# A nanobody against a Burkholderiales DUF3168 protein

The target is a DUF3168 domain-containing protein from Burkholderiales.

Target sequence: MTVEDSIFAALKTLVADRVYRDVAPQTVTALPRITFQQVGGAPVNFVDAATLPDKKNARFQVNVWAADRDSAAALSRSVEDTLRAYTALQTTVLDEPTAVFEQDTRLYGTRQDFSFWF

Starting nanobody, numbered sequentially along the chain: QVQLQESGGGLVQAGGSLRLSCAASGSTSGIIATDWDRQAPGKQRELVATIIGDGGTKYADSVKGRFTISRDNAKNTVYLQMNSLKPEDTAVYYCNAAVRLSGYYYRSYWGQGTQVTVSS

Folding the sequences together gives this model.
Amino acid sequence: MTVEDSIFAALKTLVADRVYRDVAPQTVTALPRITFQQVGGAPVNFVDAATLPDKKNARFQVNVWAADRDSAAALSRSVEDTLRAYTALQTTVLDEPTAVFEQDTRLYGTRQDFSFWF
Amino acid sequence: QVQLQESGGGLVQAGGSLRLSCAASGSTSGIIATDWDRQAPGKQRELVATIIGDGGTKYADSVKGRFTISRDNAKNTVYLQMNSLKPEDTAVYYCNAAVRLSGYYYRSYWGQGTQVTVSS
């Protein structure tokens, strides 16, 4: 089971399964929806370089998209609370949500980064 | 393509037990999580229990200590053991499977539901 699988499983009920890696398919027009992508992670390096780590870290950007700002903000809070509670991910919240507005589609969004251990 | 068939519902007296089954068929190797949800008349569908691919489980507060979700991988079947049933557990129970498709595309599949009625 991958970290991406765990992110999907954690968030799917917030948005009626509209959780997508990277971008939603163009056929998806329903809101709200969530996208996520890996943007890094903290590599684990032991003093003994021959020792392999038993856990890995990944940094993910999680994006919320909604029809208005209040809905986007509320969903962003629910995403954060849900990921904090999902014990399999060992979540650290890395920043507060950043407001985003997609001018061409007039979608309201947030982006927020999380660290997961898996 | 995944197909889900719920079974095991019925009428039971308060305090009794039932075991629901969700048998999965088709391309089942991609299932990453299986949920039981329920919907009582006039109410919104609510999550009851989840089992994930690593065997981790999660329960709604209203059923903790009374319901147990489990999986038999050999039969591609997820069970919901419901003990100490109460009239408020009366609902249609639905099975849902979250599936990873190729290229990290995800999709959910739902069963048709099974009725559970708990009489006082």

Every structure and effect described here comes from computational prediction, and none is measured.

## CDR3 and the neighbouring loops

Giving the binder glutamine in place of Tyr104 and phenylalanine in place of Tyr106 should weaken binding relative to the starting design, our first reference. There, Tyr104 rests against the target's Arg21, while Tyr106 lies on the target's helical Asp5 and Phe8 and hydrogen-bonds to both the side chain and backbone of Asp5. Phenylalanine lacks the hydroxyl for such bonding, but the variant cannot be placed reliably, so neither mutation can be singled out.

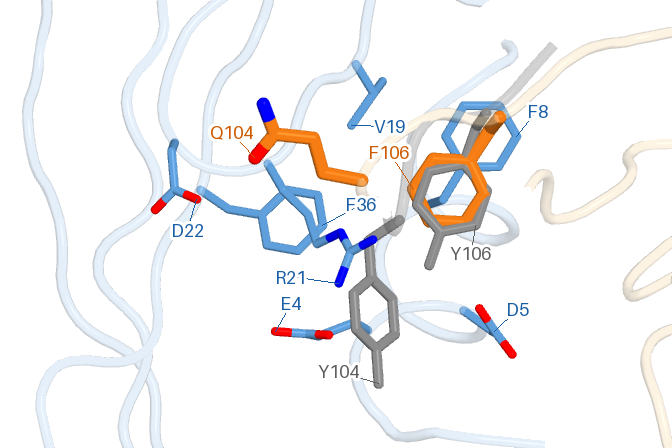
Phe106 and Gln104 near the target's Asp5, Phe8 and Arg21, with old side chains gray, new ones orange and target residues blue. The close-ups each come from a single predicted structure, whose polar contacts are dashed; a bond that most other predictions lack is treated as absent in the text.

With glycine in place of Tyr105 and threonine in place of Ser108, the predicted hold is neither firmer nor looser, and the reference stays. Glycine gives up the ring's contact with the target's Pro25, while threonine keeps a hydroxyl and the hydrogen bond to the target's Asp17. The Pro25 contact seems to be worth little.

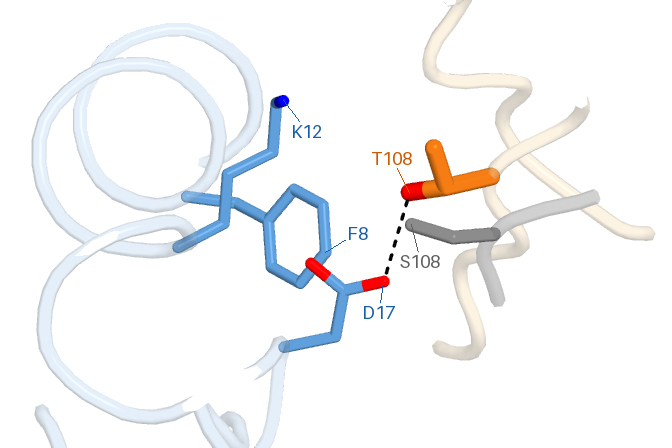
Threonine in place of Ser108, with the target's Phe8, Lys12 and Asp17.

The computed effect of glycine in place of Ile32 and asparagine in place of Ser108 is reduced engagement. In the reference, Ile32 leans on the target's Asp5 and Ser108 bonds to its Asp17. The variant has no dependable pose, though removing a hydrophobic side chain or trading a short hydroxyl for a longer amide could each spoil the fit.

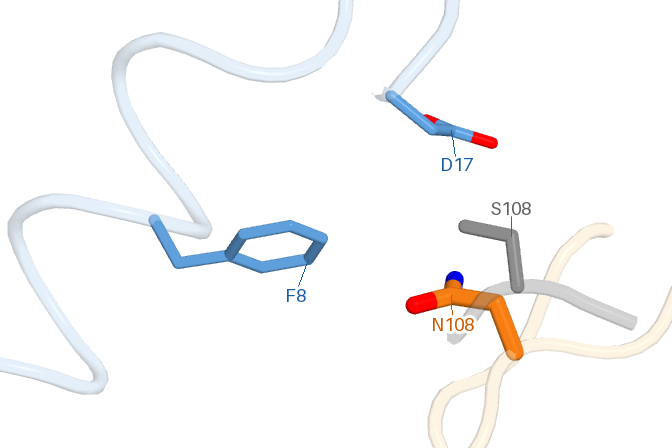
Asparagine in place of Ser108, overlaid on the reference pose beside the target's Phe8 and Asp17.

For isoleucine in place of Asp54 with phenylalanine in place of Tyr106, the prediction is no real difference, and neither is kept. Position 54 exchanges a glancing contact with the target's Met1 for one with Ser6. Phe106 stays on the target's Phe8 but lets go of Asp5. Elsewhere, the binder's Ile32 picks up the target's Met1 and Phe8, Ile52 moves from Met1 to Ala9, and the binder's Asn96 and Tyr105 lose their partners. The new packing may offset the missing hydrogen bonds.

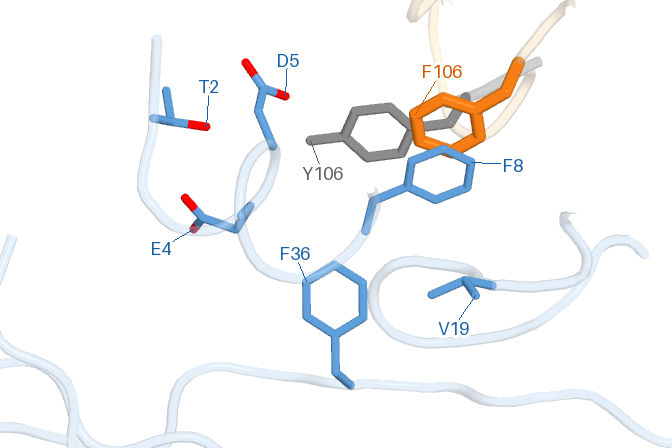
Phenylalanine in place of Tyr106, with the target's Glu4, Asp5 and Phe8.

Incorporating lysine in place of Ile32, again with phenylalanine in place of Tyr106, is expected to reduce affinity. Both original side chains touch the target's Asp5, and with both replaced the binder's position is uncertain. Since Phe106 is tolerated alongside Ile32, perhaps a charged lysine cannot supply the same compensating hydrophobic surface.

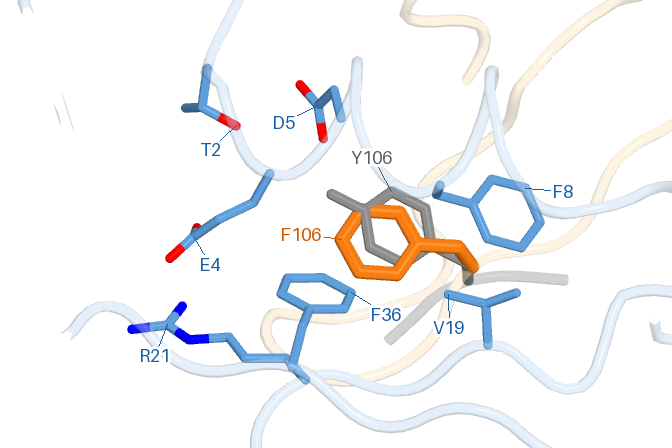
Phenylalanine in place of Tyr106, among the target's Thr2, Asp5, Phe8 and Arg21.

## Around the target's Met1, Asp5 and Lys12

Putting leucine in place of Ile52 and glutamine in place of Arg100 should make binding weaker. Ile52 sits against the target's Met1, while Arg100 forms a salt bridge with the target's Asp5 and a hydrogen bond to Thr2. Neutral glutamine cannot preserve that charge pair, a plausible cost, although there is no trustworthy pose to confirm it.

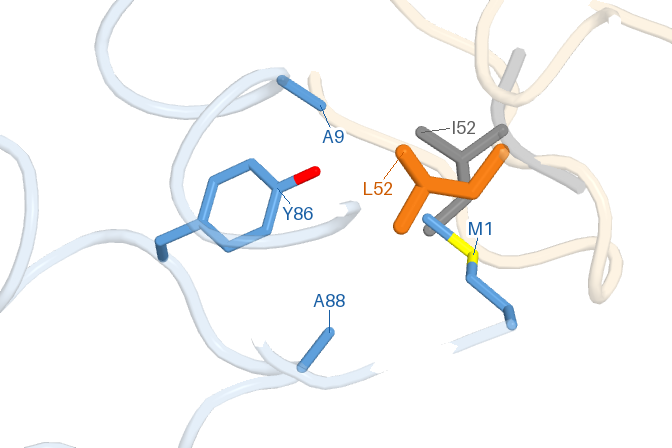
Leucine in place of Ile52, with the target's Met1, Ala9, Tyr86 and Ala88.

Judged against the reference, the variant with leucine in place of both Ile52 and Asn96 has a looser predicted hold. Besides altering the side chain on the target's Met1, it removes the amide that hydrogen-bonds to the target's Lys12. The new contacts are unresolved, but leucine offers a charged amino group no polar partner.

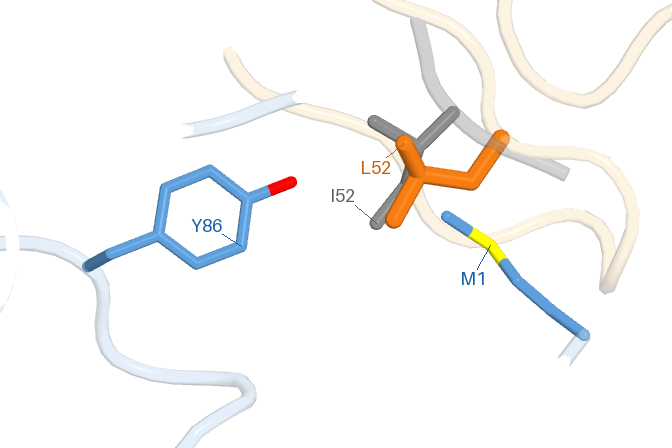
Leucine in place of Ile52, beside the target's Met1 and Tyr86.

With phenylalanine in place of Ile32 and proline in place of Asp35, modelled engagement falls. No clear binding mode replaces the old one, in which Ile32 meets the target's Asp5 and Asp35 pairs with its Lys12. Proline removes the negative charge and may distort the backbone, and the aromatic ring may be too bulky.

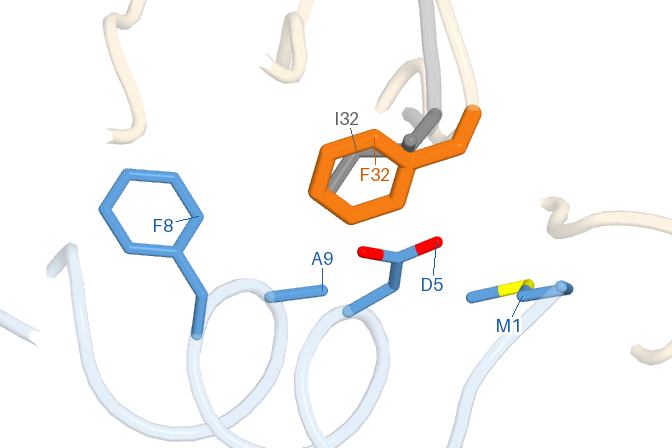
Phenylalanine in place of Ile32, with the target's Met1, Asp5, Phe8 and Ala9.

Threonine in place of Ile32 with leucine in place of Ala98 comes out worse in the prediction. Ala98 fits its methyl group against the target's Phe8 and Lys12, where leucine may lack room, and threonine makes the side chain facing the target's Asp5 smaller and more polar. Both explanations are inferences, since the variant does not dock convincingly.

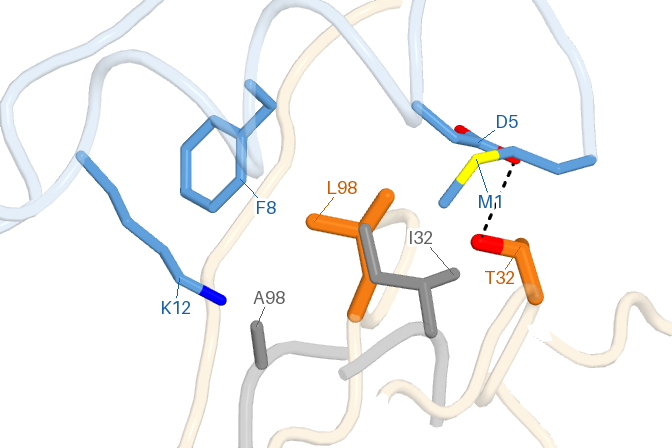
The new Leu98 and Thr32, with the target's Met1, Asp5, Phe8 and Lys12.

Introducing glutamine in place of Ala98 and leucine in place of Tyr106 is predicted to lower affinity. Both original residues touch the target's Phe8. One now grows considerably, while the other loses its ring and the hydroxyl suited to the target's Asp5. The resulting geometry is uncertain, but either could disrupt the fit along the helix.

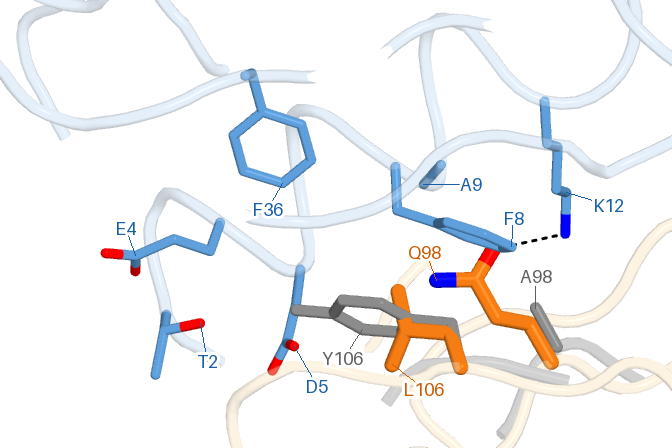
The new Leu106 and Gln98, near the target's Asp5, Phe8 and Lys12.

Leucine in place of Asn96 together with histidine in place of Arg100 should weaken binding. The reference uses these positions for polar contacts with the target's Lys12, Thr2 and Asp5, and the variant finds no reliable pose. Leucine's side chain cannot hydrogen-bond, and histidine, shorter and mostly neutral, is probably a poor substitute for arginine.

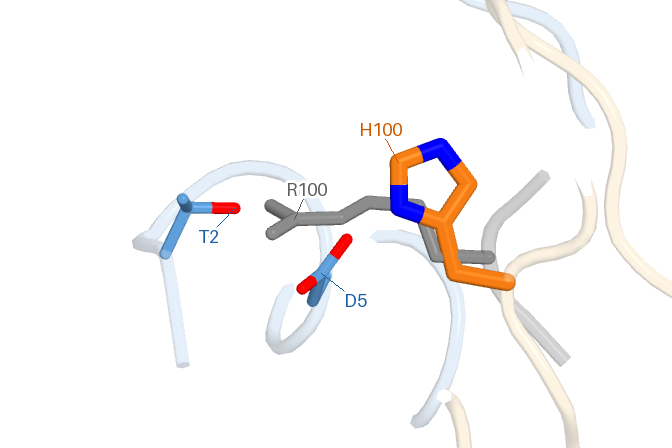
Histidine in place of Arg100, with the target's Thr2 and Asp5.

## The CDR2 side

With leucine in place of Ile52 and phenylalanine in place of Lys58, the predicted hold is firmer, and this variant becomes the reference. Leu52 keeps the contact with the target's Met1 and adds Tyr86. Lys58 has no consistent partner, whereas Phe58 lies against the target's Ala85 and Tyr86. A broader hydrophobic patch is the likely benefit, though the two contributions cannot be separated. This also suggests that the earlier Leu52 variants suffer mainly from their accompanying mutations.

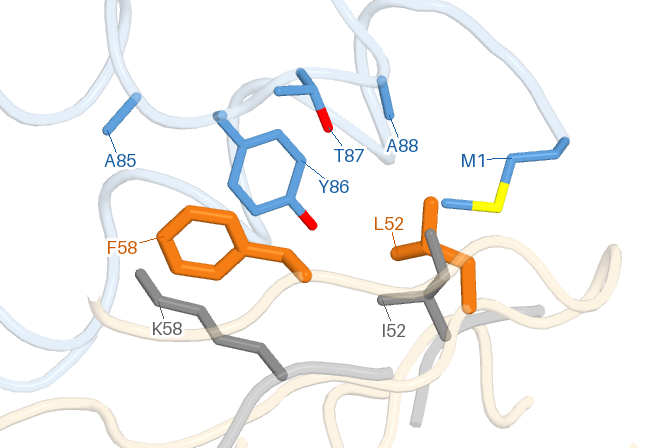
The new Leu52 and Phe58, with the target's Met1, Ala85 and Tyr86.

The computed effect of serine in place of Gly53 and asparagine in place of Asp54 is improved engagement, and both are carried forward. Position 53 only grazes the target's Met1 before and after, but position 54 now settles against it. A neutral amide may sit beside methionine more comfortably than a carboxylate does, and serine may steady the loop.

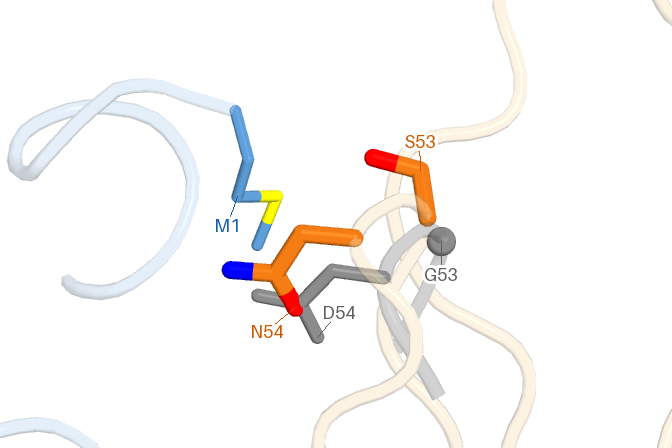
The new Asn54 and Ser53, beside the target's Met1.

## Around the target's Asp17, Arg21 and Pro25

For arginine in place of Gly30 with valine in place of Tyr105, the prediction is essentially unchanged, so the reference stands. Neither residue at position 30 makes a lasting contact. Valine loses the target's Pro25, and the binder's Ser108 drops a backbone hydrogen bond to the target's Asp17. Again the ring at 105 looks dispensable.

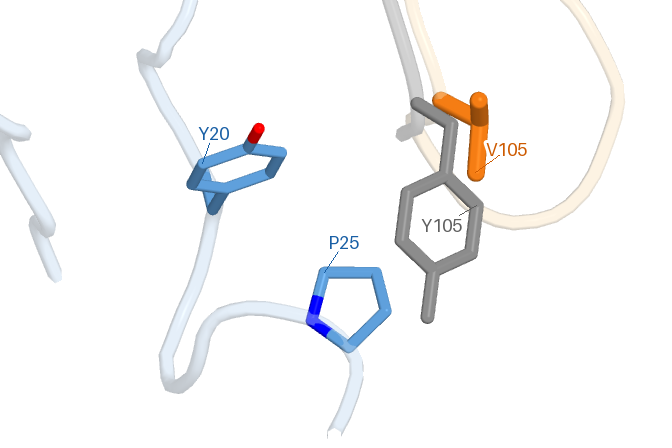
Valine in place of Tyr105, with the target's Tyr20 and Pro25.

Combining valine in place of Tyr105 with lysine in place of Ser108 is expected to reduce affinity. Ser108 touches the target's Lys12 and hydrogen-bonds to Asp17. Lysine makes a salt bridge with that aspartate but brings its positive charge close to Lys12. The binder's Ala98 also comes off the target's Phe8 and Lys12, and Val105 misses Pro25, although Tyr104 gains contact with the target's Thr2. As Val105 is tolerated in the previous variant, repulsion and disturbed packing from Lys108 are the likelier causes.

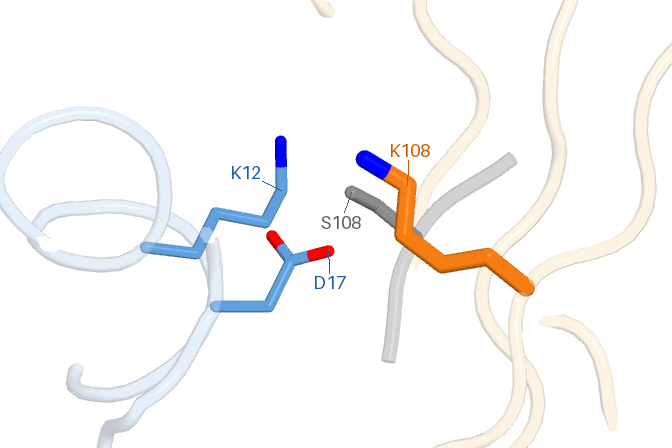
Lysine in place of Ser108, with the target's Lys12 and Asp17.

Adding glycine in place of Tyr104 and serine in place of Arg107 should make binding much tighter, and this variant is the new reference. Tyr104 lies against the target's Glu4 and Arg21, whereas glycine merely brushes Arg21. Position 107 has only marginal contact with the target's Phe8 and Asp17 either way. These contacts do not explain so large a gain. Possibly shedding two bulky side chains lets CDR3 adopt a better shape.

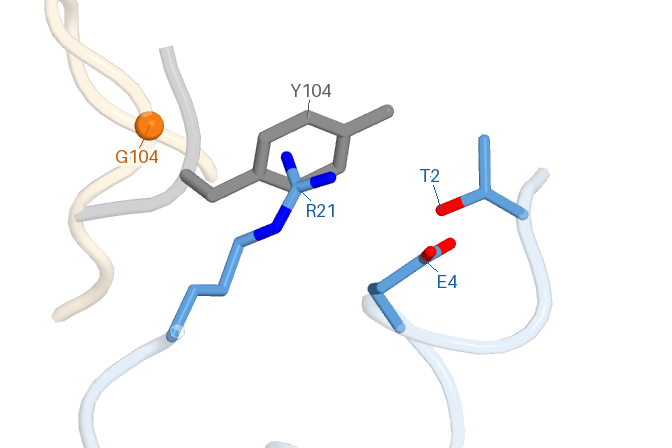
Glycine in place of Tyr104, with the target's Thr2, Glu4 and Arg21.

## CDR1 and position 52

Against this reference, a variant with arginine in place of Asp35 and valine in place of Leu52 has a far looser predicted hold. Asp35 forms a salt bridge with the target's Lys12, so arginine would set like charges together, while the shorter valine may not reach the target's Met1 as leucine does. With no credible pose, the blame cannot be divided.

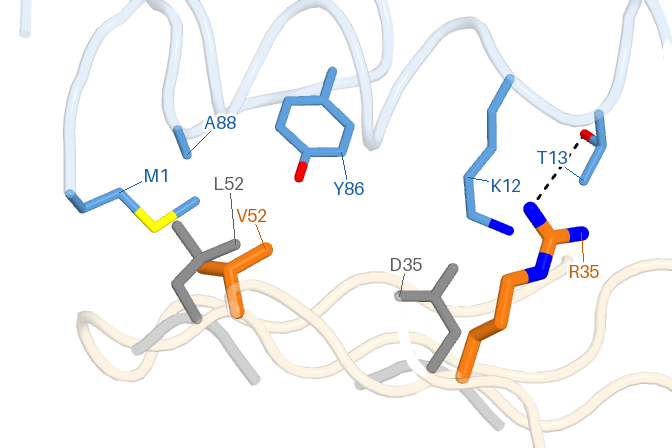
The new Arg35 and Val52, with the target's Met1, Lys12, Thr13 and Tyr86.

With leucine in place of Ala33 and isoleucine in place of Leu52, modelled engagement drops sharply. In the reference, Ala33 just reaches the target's Ala9 and Leu52 rests on its Met1; the variant's contacts are indeterminate. Because isoleucine at 52 is accommodated in the starting design, crowding at position 33 is the stronger suspect.

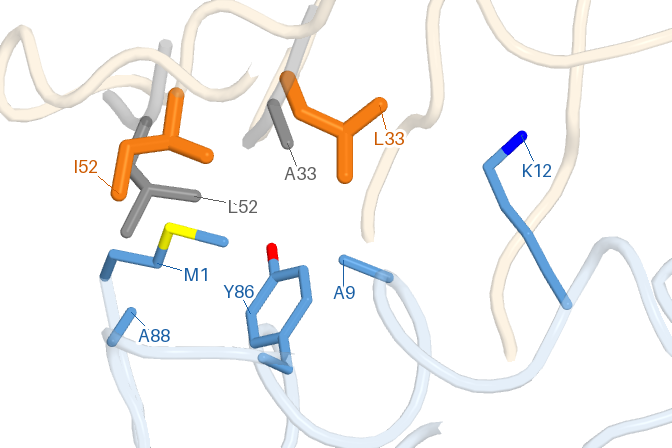
The new Ile52 and Leu33, with the target's Met1, Ala9, Lys12 and Tyr86.

## The interface as a whole

The best design overall carries Leu52, Ser53, Asn54, Phe58, Gly104 and Ser107. It is predicted to bind far better than the start, and its interface is modelled with confidence.

Final sequence: QVQLQESGGGLVQAGGSLRLSCAASGSTSGIIATDWDRQAPGKQRELVATILSNGGTFYADSVKGRFTISRDNAKNTVYLQMNSLKPEDTAVYYCNAAVRLSGGYYSSYWGQGTQVTVSS

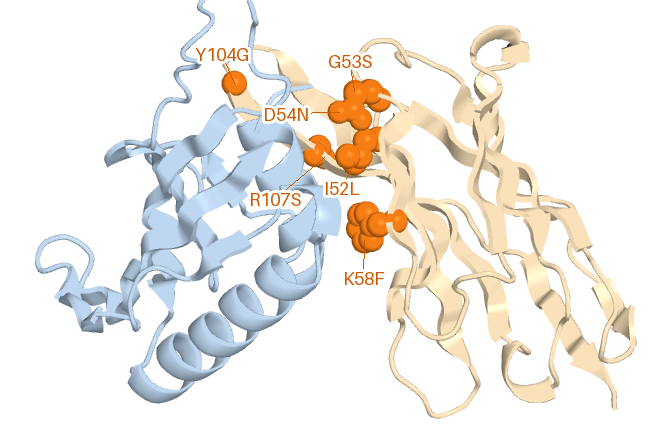
The final complex, with the target pale blue, the binder pale orange and side chains that differ from the start as orange spheres.

The predictions favor a binder that complements the target's Asp5, Phe8 and Lys12. On the binder, that means a positive Arg100 for Asp5, a negative Asp35 for Lys12, an aliphatic Ile32, a small Ala98, and an aromatic ring at 106 against Phe8, where tyrosine also bonds to Asp5. A small hydroxyl side chain at 108 suits the target's Asp17, and the framework's Trp110 rests on the target's Thr13.

Around the target's Met1, they favor Leu52 introduced with Phe58, and neutral Asn54 with Ser53, although Phe58 is not among the final model's main contacts. In CDR3, they prefer the small pair Gly104 and Ser107, and seem indifferent to the ring at 105.

They disfavor variants that remove or reverse the salt-bridging charges, bring positive charge near the target's Lys12, enlarge the binder's Ala33 or Ala98, or replace its Ile32 or Asn96, with the caution that each of these lessons comes from paired mutations.